# Reading the interface of a minibinder against a DsbA family oxidoreductase

The starting design is a 65-residue helical minibinder that rests its N-terminal loop and its first and third helices on a DsbA family oxidoreductase from an uncultured Veillonella species. All structures and changes in binding described here are predictions, not measurements.

Target sequence: MRHIRVYFDFCCPYCYNEHEFLKVIKKETKEPIEVEYFSWEIHPDTALEGIDFNLSDPYEHQKKLNELGKPVGATPGDMFKIYNTKKALQILEEAIKQGVQEEYVDLVFQAYFVEQVNIADDAVILKLAEKAGVKEAQKVLADGRYLDTILAHDDHCMKIGLEYVPTIEEDGKIILSGALTFDDMKKEFLK

Starting binder: QYSLVTKELYDKLMDLIKEYDDNDIDDIIDAMMEVVADNPDVDEDYARSYLKRMVEIYRYLKERQ

A model of the two together, with the target as the first chain:
Amino acid sequence: MRHIRVYFDFCCPYCYNEHEFLKVIKKETKEPIEVEYFSWEIHPDTALEGIDFNLSDPYEHQKKLNELGKPVGATPGDMFKIYNTKKALQILEEAIKQGVQEEYVDLVFQAYFVEQVNIADDAVILKLAEKAGVKEAQKVLADGRYLDTILAHDDHCMKIGLEYVPTIEEDGKIILSGALTFDDMKKEFLK
Amino acid sequence: QYSLVTKELYDKLMDLIKEYDDNDIDDIIDAMMEVVADNPDVDEDYARSYLKRMVEIYRYLKERQ
Repeated sequence: MRHIRVYFDFCCPYCYNEHEFLKVIKKETKEPIEVEYFSWEIHPDTALEGIDFNLSDPYEHQKKLNELGKPVGATPGDMFKIYNTKKALQILEEAIKQGVQEEYVDLVFQAYFVEQVNIADDAVILKLAEKAGVKEAQKVLADGRYLDTILAHDDHCMKIGLEYVPTIEEDGKIILSGALTFDDMKKEFLK
Repeated sequence: QYSLVTKELYDKLMDLIKEYDDNDIDDIIDAMMEVVADNPDVDEDYARSYLKRMVEIYRYLKERQ
């Protein structure tokens, strides 16, 4: 059993690629992998309706993303907006407590990058949570019980000088970080 | 690409935040900018936003504890 911490945010397309790579690797590895999801909000001030994702060359950026994800069929759609992830991350903490985090994370990444919907919309994120089997997600948002946790995670990431998401940590050591390739992941997990 | 500060610099900035917590946030950020000014490659607006977030998180968590 390998226990890894993944520092991530739902609005990060490289985190989506990492998630898709790891799903394939989990089917092939002999040693089970358990993921601890640890959030770092990379766009915490995003308005609830979203903000424009302004790149000097959006075609080239999208091409690089698609090339990285191609070995596993992970092709995130053309992203012209950044959406706020704070509600999705709070519900993730309840999903972890309930043991349904893997289904929840998968559904939220698919909604963000494949369906390209605003996961800051309550109706959207609560429906995803219900589909994943998360109970009481509406109350989680209403009482804000995990907001302190999300902000403490952000503080921790700043404190340790975290440079990129995704970042994979095992036994207190960073083992992979940044715009990962499928080959990077296989080399680490399928030795 | 997301980190402005090392762990050691983070600790120094946090000590500054704690010492001057009663000050206006813009004045605290100005003082913090002087601590991080030795990095010429960092965009000033990005740096100020990062430092403001450190102050806001500290104040938020302090009030709830």

The binder's N-terminal loop lies beside the target's Gly161 to Tyr164 loop and reaches Trp40 and Ile42. Its helices cover a target helix running from Leu147 to Ile160, where the nonpolar Leu151 and Met158 sit among the acidic Asp148, Asp154 and Asp155.

Each variant is built on the best design so far, called the current lead, and compared with it. Edited residues always belong to the binder.

## 1. Ser3Gly

Ser3, in the N-terminal loop, rests against the target's Gly161 and Glu163. Removing its side chain raises predicted affinity, and this variant becomes the current lead.

Gly3 makes a backbone-to-backbone hydrogen bond with Glu163, alongside the one from binder Tyr2, although Tyr2 loses contact with the target's Tyr164. Glycine allows backbone angles that other residues find costly, which may let the two loops pair more closely.

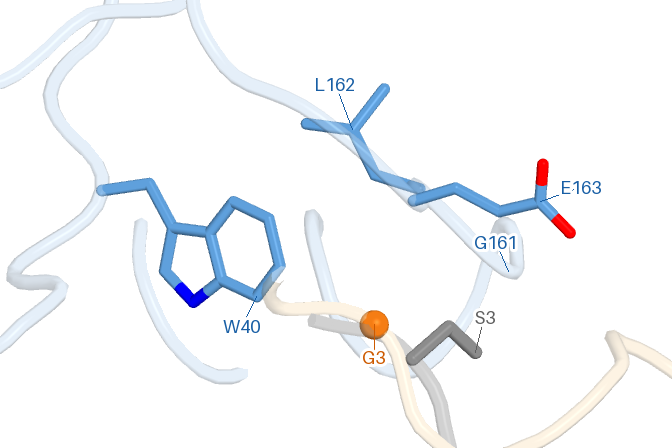
Ser3Gly, with the old side chain in gray, the new residue in orange and the target's Trp40, Gly161, Leu162 and Glu163 in blue. In every panel, a dashed line is a polar contact in that particular model; the text follows the consensus of the predictions, so the two can differ.

## 2. Leu61His

Leu61, late in helix 3, only grazes the target's Asp148 and Ala152. With histidine here, computed binding goes down sharply.

His61 lies against Ala152, and the binder shifts on the target. A rigid, polar ring may fit this spot less comfortably than leucine, though such light contacts hardly explain so large a loss.

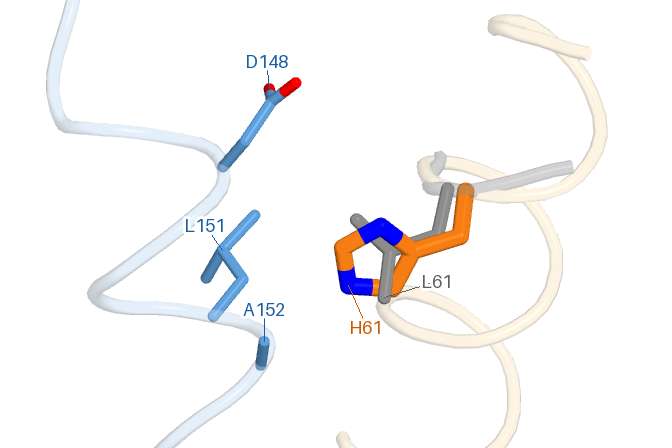
Leu61His beside the target's Asp148, Leu151 and Ala152.

## 3. Tyr10Phe

Tyr10, on helix 1, hydrogen-bonds to the target's Asp155 and leans on Met158 and Lys159. The phenylalanine variant is predicted to bind far worse.

Phe10 keeps both packing contacts but has no hydroxyl to offer Asp155. Since that group is the only chemical difference, the hydrogen bond probably matters a great deal. A carboxylate partly covered by a binder loses access to water and benefits from a replacement partner.

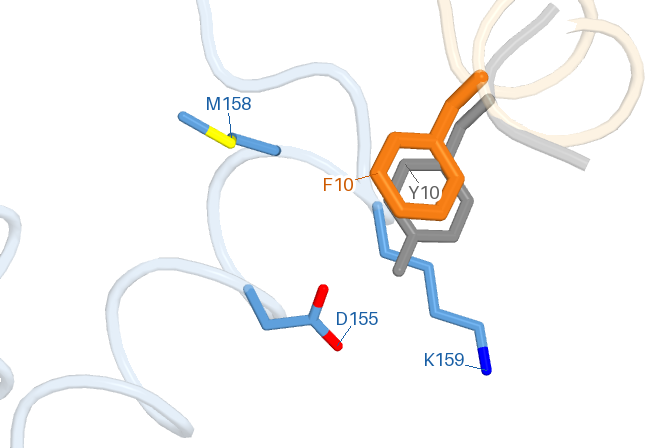
Tyr10Phe with the target's Asp155, Met158 and Lys159.

## 4. Gly3Asn

Gly3 contributes its backbone hydrogen bond to the target's Glu163. When it becomes asparagine, predicted affinity falls.

Asn3 touches Trp40, Gly161 and Leu162 and hydrogen-bonds to the Leu162 backbone, but the bond to Glu163 is gone. The added contacts apparently do not make up for the backbone pairing that glycine permits.

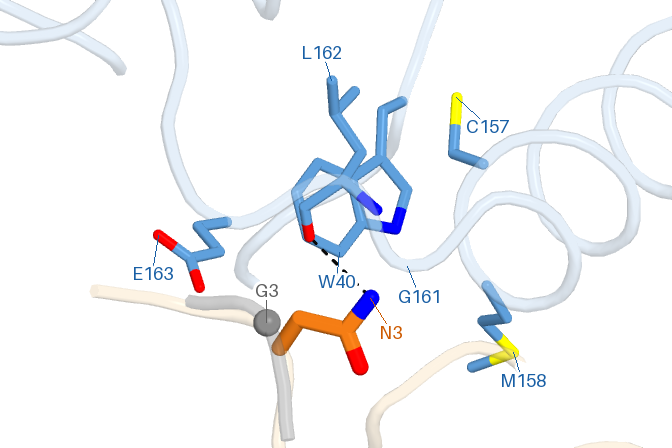
Gly3Asn among target residues including Trp40, Gly161, Leu162 and Glu163.

## 5. Tyr2Phe and Tyr60His

Tyr2 nestles against the target's Trp40, Ile42 and Val165 while its backbone bonds to Glu163. At the other end of the interface, Tyr60 on helix 3 contacts Leu147, Asp148 and Leu151 and hydrogen-bonds to Asp148. Together, the edits bring a large increase in predicted affinity, and both are carried forward in the current lead.

Phe2 retains all of the tyrosine's contacts, and shedding a hydroxyl plausibly suits this nonpolar patch. His60 keeps the hydrogen bond to Asp148 and the contact with Leu151, using a smaller ring that no longer reaches Leu147. Neither edit is tested alone, so the gain cannot be assigned to either.

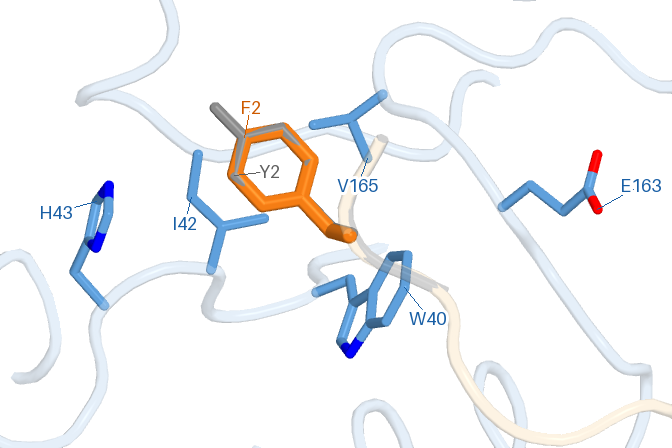
Tyr2Phe with the target's Trp40, Ile42, His43, Glu163 and Val165.

## 6. Met14Tyr and Ile57His

Met14, on helix 1, brushes the target's Asp155, while Ile57, on helix 3, sits against Leu151. By the model, this variant is much less likely to bind.

No reliable binding arrangement emerges, so the new contacts are unknown. Histidine may be a poor partner for the nonpolar Leu151 at this position, or tyrosine may crowd the space around position 14.

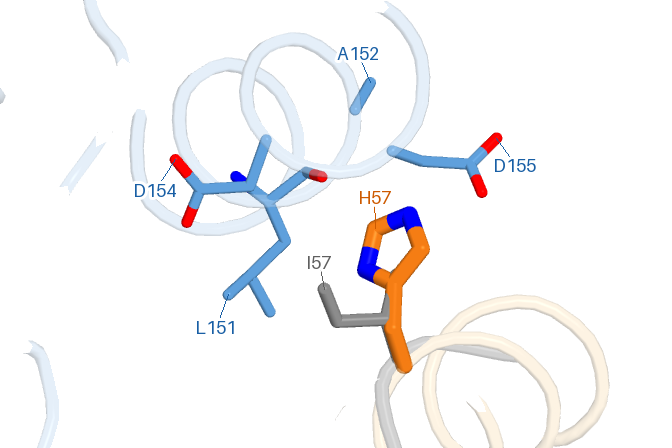
Ile57His, laid onto the earlier design's pose, near the target's Leu151, Ala152, Asp154 and Asp155.

## 7. Gly3Ala

This edit adds a single methyl group to Gly3, whose backbone pairs with the target's Glu163. Predicted affinity drops steeply.

The model can no longer place the binder with confidence. Serine, asparagine and alanine all fare worse than glycine, which suggests that the loop needs glycine's backbone freedom. Bulk alone is not the explanation, because the larger asparagine costs less than alanine.

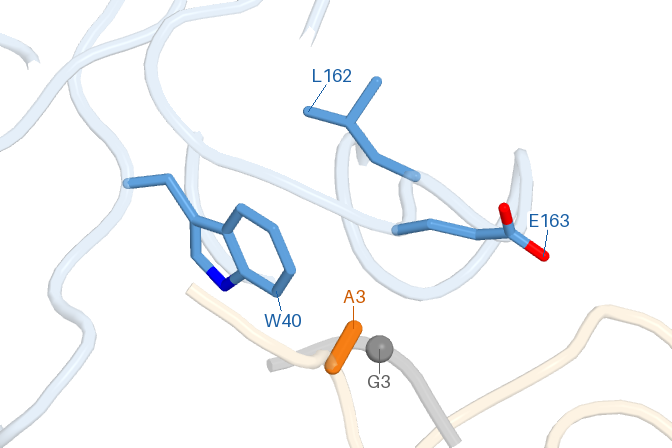
Gly3Ala next to the target's Trp40, Leu162 and Glu163.

## 8. Tyr10Ser and Arg64Lys

Tyr10 bonds to the target's Asp155 and covers Met158 and Lys159. Arg64, near the end of helix 3, lies against Asp148 and forms a salt bridge with it. Computed binding goes down heavily for the pair.

The binder's position becomes uncertain. Serine has a hydroxyl but is probably too short to reach Asp155, and it gives up the ring. Lysine keeps the positive charge, so the loss of Tyr10 is the likelier cause, though the effect of Arg64Lys is not isolated.

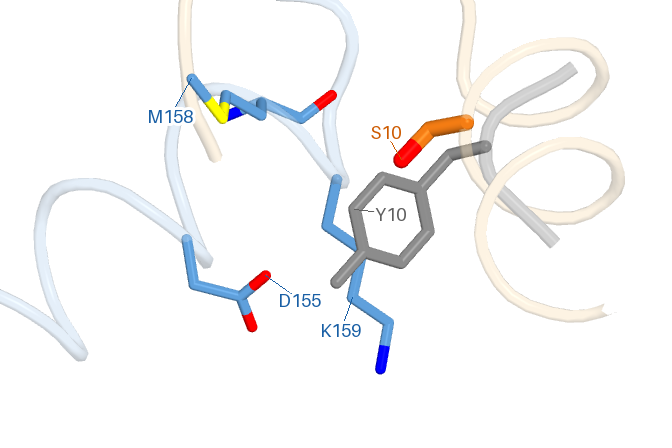
Tyr10Ser, overlaid on the earlier design's pose, with the target's Asp155, Met158 and Lys159.

## 9. Tyr50Asn and Leu61Arg

Both positions are on helix 3, where Tyr50 touches the target's Met158 and, in the current lead, Leu61 rests on Asp148 and Ala152. The variant is predicted to bind much worse.

There is no trustworthy pose to inspect. Asparagine would take nonpolar cover away from Met158. Arginine might seem a natural partner for Asp148, but that residue already pairs with the binder's His60 and Arg64. Either edit could be responsible.

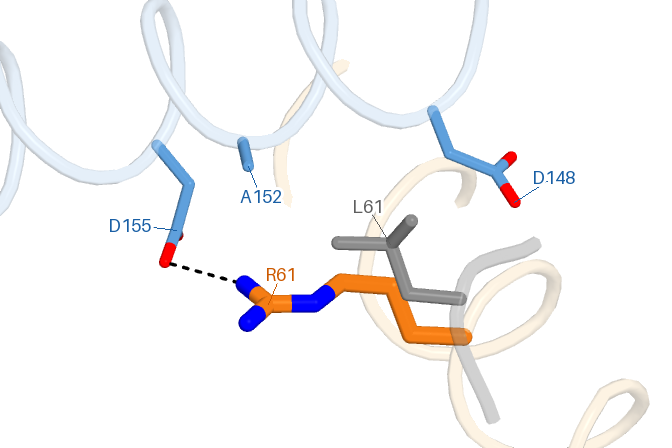
Leu61Arg with the target's Asp148, Ala152 and Asp155.

## 10. Tyr10Asp and Tyr50Ile

These two tyrosines both contact the target's Met158, and Tyr10 also meets Asp155 and Lys159. Replacing them causes a large decrease in predicted affinity.

The model finds no convincing way to seat the binder. Aspartate would bring a negative charge toward Asp155 where a hydrogen bond donor had been, and Met158 would lose two aromatic neighbors at once. The separate cost of Tyr50Ile is unknown.

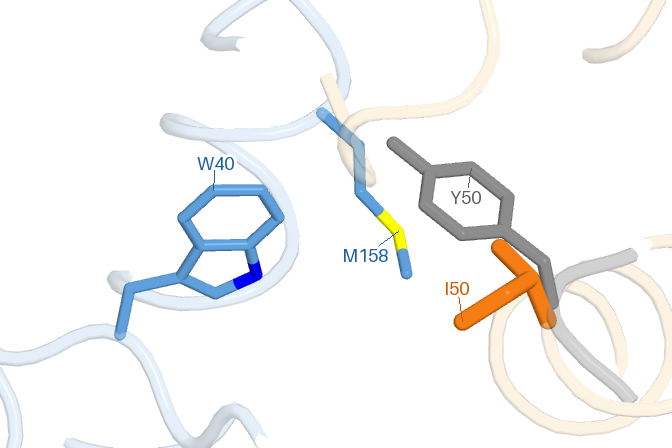
Tyr50Ile, placed on the earlier design's pose, near the target's Trp40 and Met158.

## 11. Val5Thr and Asp21Glu

Val5, in the N-terminal loop, makes only glancing contact with the target's Met158 and Gly161. Asp21, in a later loop, has no consistent contact with the target. Predicted affinity falls a long way.

Thr5 hydrogen-bonds to the Met158 backbone, Glu21 still has no steady partner, and binder Arg53 gains a salt bridge with the target's Glu41. These contacts do not explain the loss, but they show that new polar bonds need not improve a design.

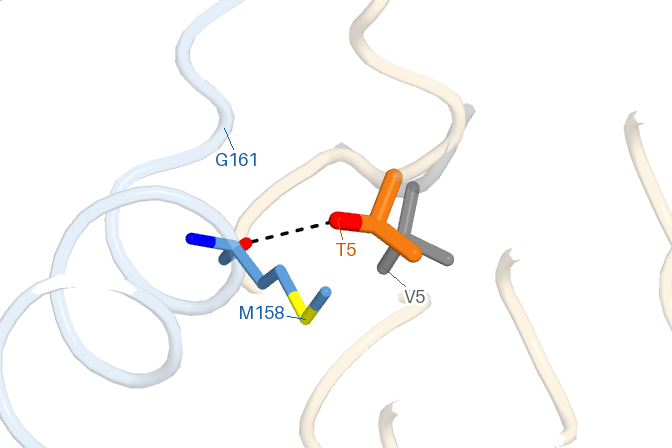
Val5Thr beside the target's Met158 and Gly161.

## 12. Val5Tyr and Leu61Phe

Val5 skims the target's Met158 and Gly161, and Leu61 contacts Asp148 and Ala152. With aromatic rings at both positions, the design is less likely to bind, by the model.

Tyr5 remains peripheral, while Phe61 adds a contact with Leu151. Elsewhere on the binder, Ile57 loses Leu151 and Met54 loses Met158. Arg53 trades its hydrogen bond to the Glu41 backbone for a salt bridge with that residue, and comes near the like charge of the target's Lys86. The added bulk may unseat helix 3, gaining contact at one end at the expense of the middle.

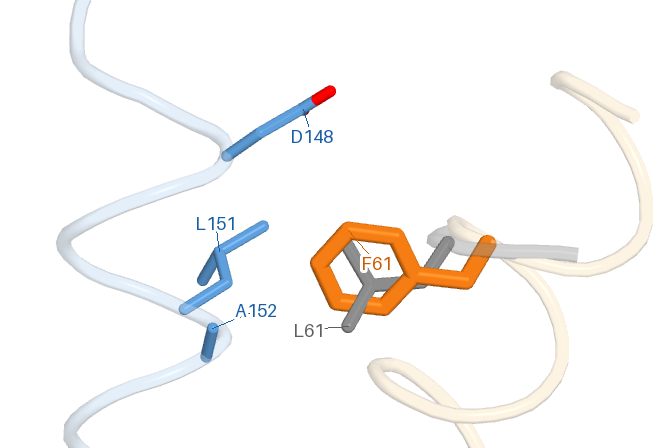
Leu61Phe with the target's Asp148, Leu151 and Ala152.

## 13. Tyr10Ile

Isoleucine replaces the tyrosine that bonds to the target's Asp155 and lies over Met158 and Lys159. Computed binding goes down by a wide margin.

The complex has no dependable predicted geometry. Isoleucine is nonpolar but lacks both the flat ring and the hydroxyl. Taken with the phenylalanine, serine and aspartate variants, this suggests that position 10 needs a hydrogen bond donor held at tyrosine's reach.

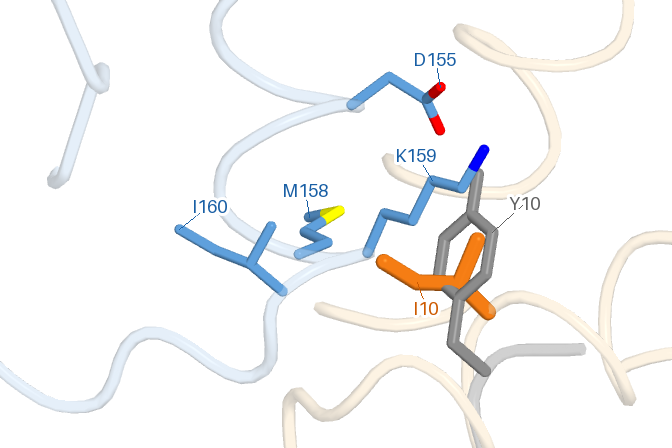
Tyr10Ile, superimposed on the earlier design's pose, with the target's Asp155, Met158, Lys159 and Ile160.

## 14. Phe2Trp and Gly3Ser

Phe2 sits against the target's Trp40, Ile42 and Val165, and both it and Gly3 make backbone hydrogen bonds to Glu163. Predicted affinity decreases greatly with these two edits.

Trp2 keeps its backbone bond and its contacts with Trp40 and Ile42, and reaches His43, Glu163 and Tyr164, but leaves Val165. Ser3 touches Glu163 without the backbone bond. Restoring serine undoes the gain of variant 1 and probably explains some of the loss, so tryptophan's own effect is unclear.

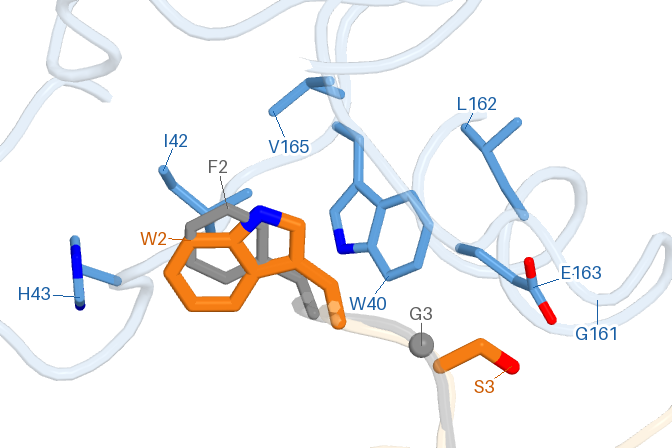
Phe2Trp and Gly3Ser among target residues including Trp40, Ile42, His43, Glu163 and Val165.

## 15. Lys7Ala and Tyr50Phe

In the current lead, Lys7 on helix 1 rests against the target's Ile160, and Tyr50 against Met158. This variant is predicted to bind far less well.

Ala7 loses Ile160 and only just reaches Lys159, while Phe50 still contacts Met158. The visible loss is the packing supplied by lysine's long carbon chain, but the missing tyrosine hydroxyl could also matter.

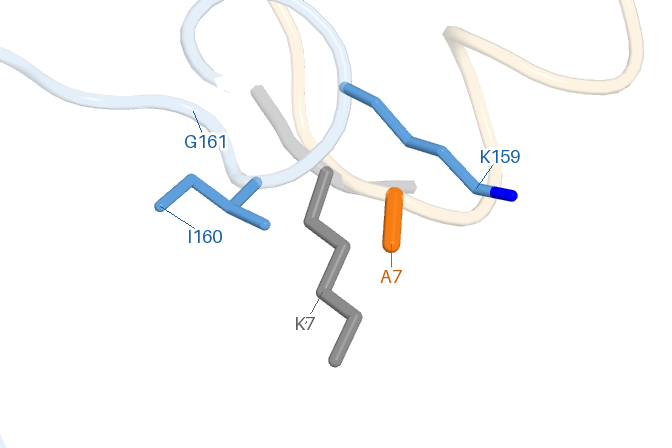
Lys7Ala near the target's Lys159, Ile160 and Gly161.

## What the predictions favor

The best design overall is variant 5, which carries Tyr2Phe, Ser3Gly and Tyr60His. It is predicted to bind far better than the starting design, and its interface is modelled with confidence.

Final binder: QFGLVTKELYDKLMDLIKEYDDNDIDDIIDAMMEVVADNPDVDEDYARSYLKRMVEIYRHLKERQ

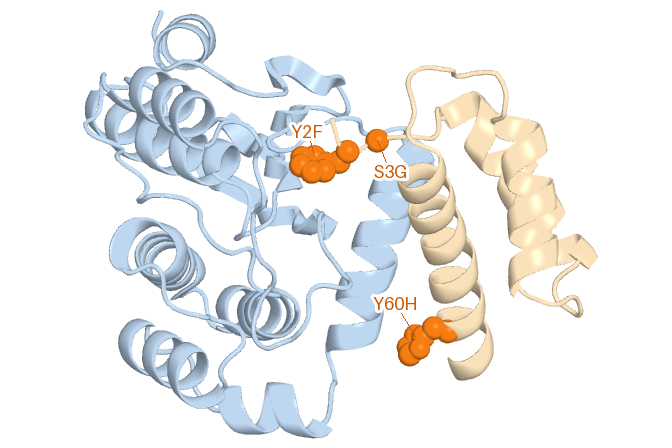
The final complex, with the target in pale blue, the binder in pale orange and the side chains that differ from the start as orange spheres.

In the binder's N-terminal loop, the predictions favor an aromatic ring at position 2 against the target's Trp40, Ile42 and Val165, with phenylalanine in the best design. Glycine at position 3 lets both residues pair their backbones with Glu163. On helix 1, the clearest preference is for Tyr10, whose ring covers Met158 and Lys159 while its hydroxyl bonds to Asp155. Lys7 adds packing against Ile160.

Along helix 3, the favored design puts Tyr50 and Met54 on the target's Met158, Ile57 on Leu151 and Leu61 by Ala152. Arg53 bonds to the Glu41 backbone, and His60 and Arg64 give Asp148 a hydrogen bond and a salt bridge. Apart from Leu61, the evidence for these choices comes from contacts and paired edits, so it is less certain.

The predictions argue against any of the tested side chains at position 3, replacing Tyr10, and putting histidine at position 61. More tentatively, they disfavor other bulky residues at 61 and polar replacements at positions 50 and 57. Extra contacts appear to be a poor trade when they disturb the backbone pairing with Glu163 or the cover over Leu151 and Met158.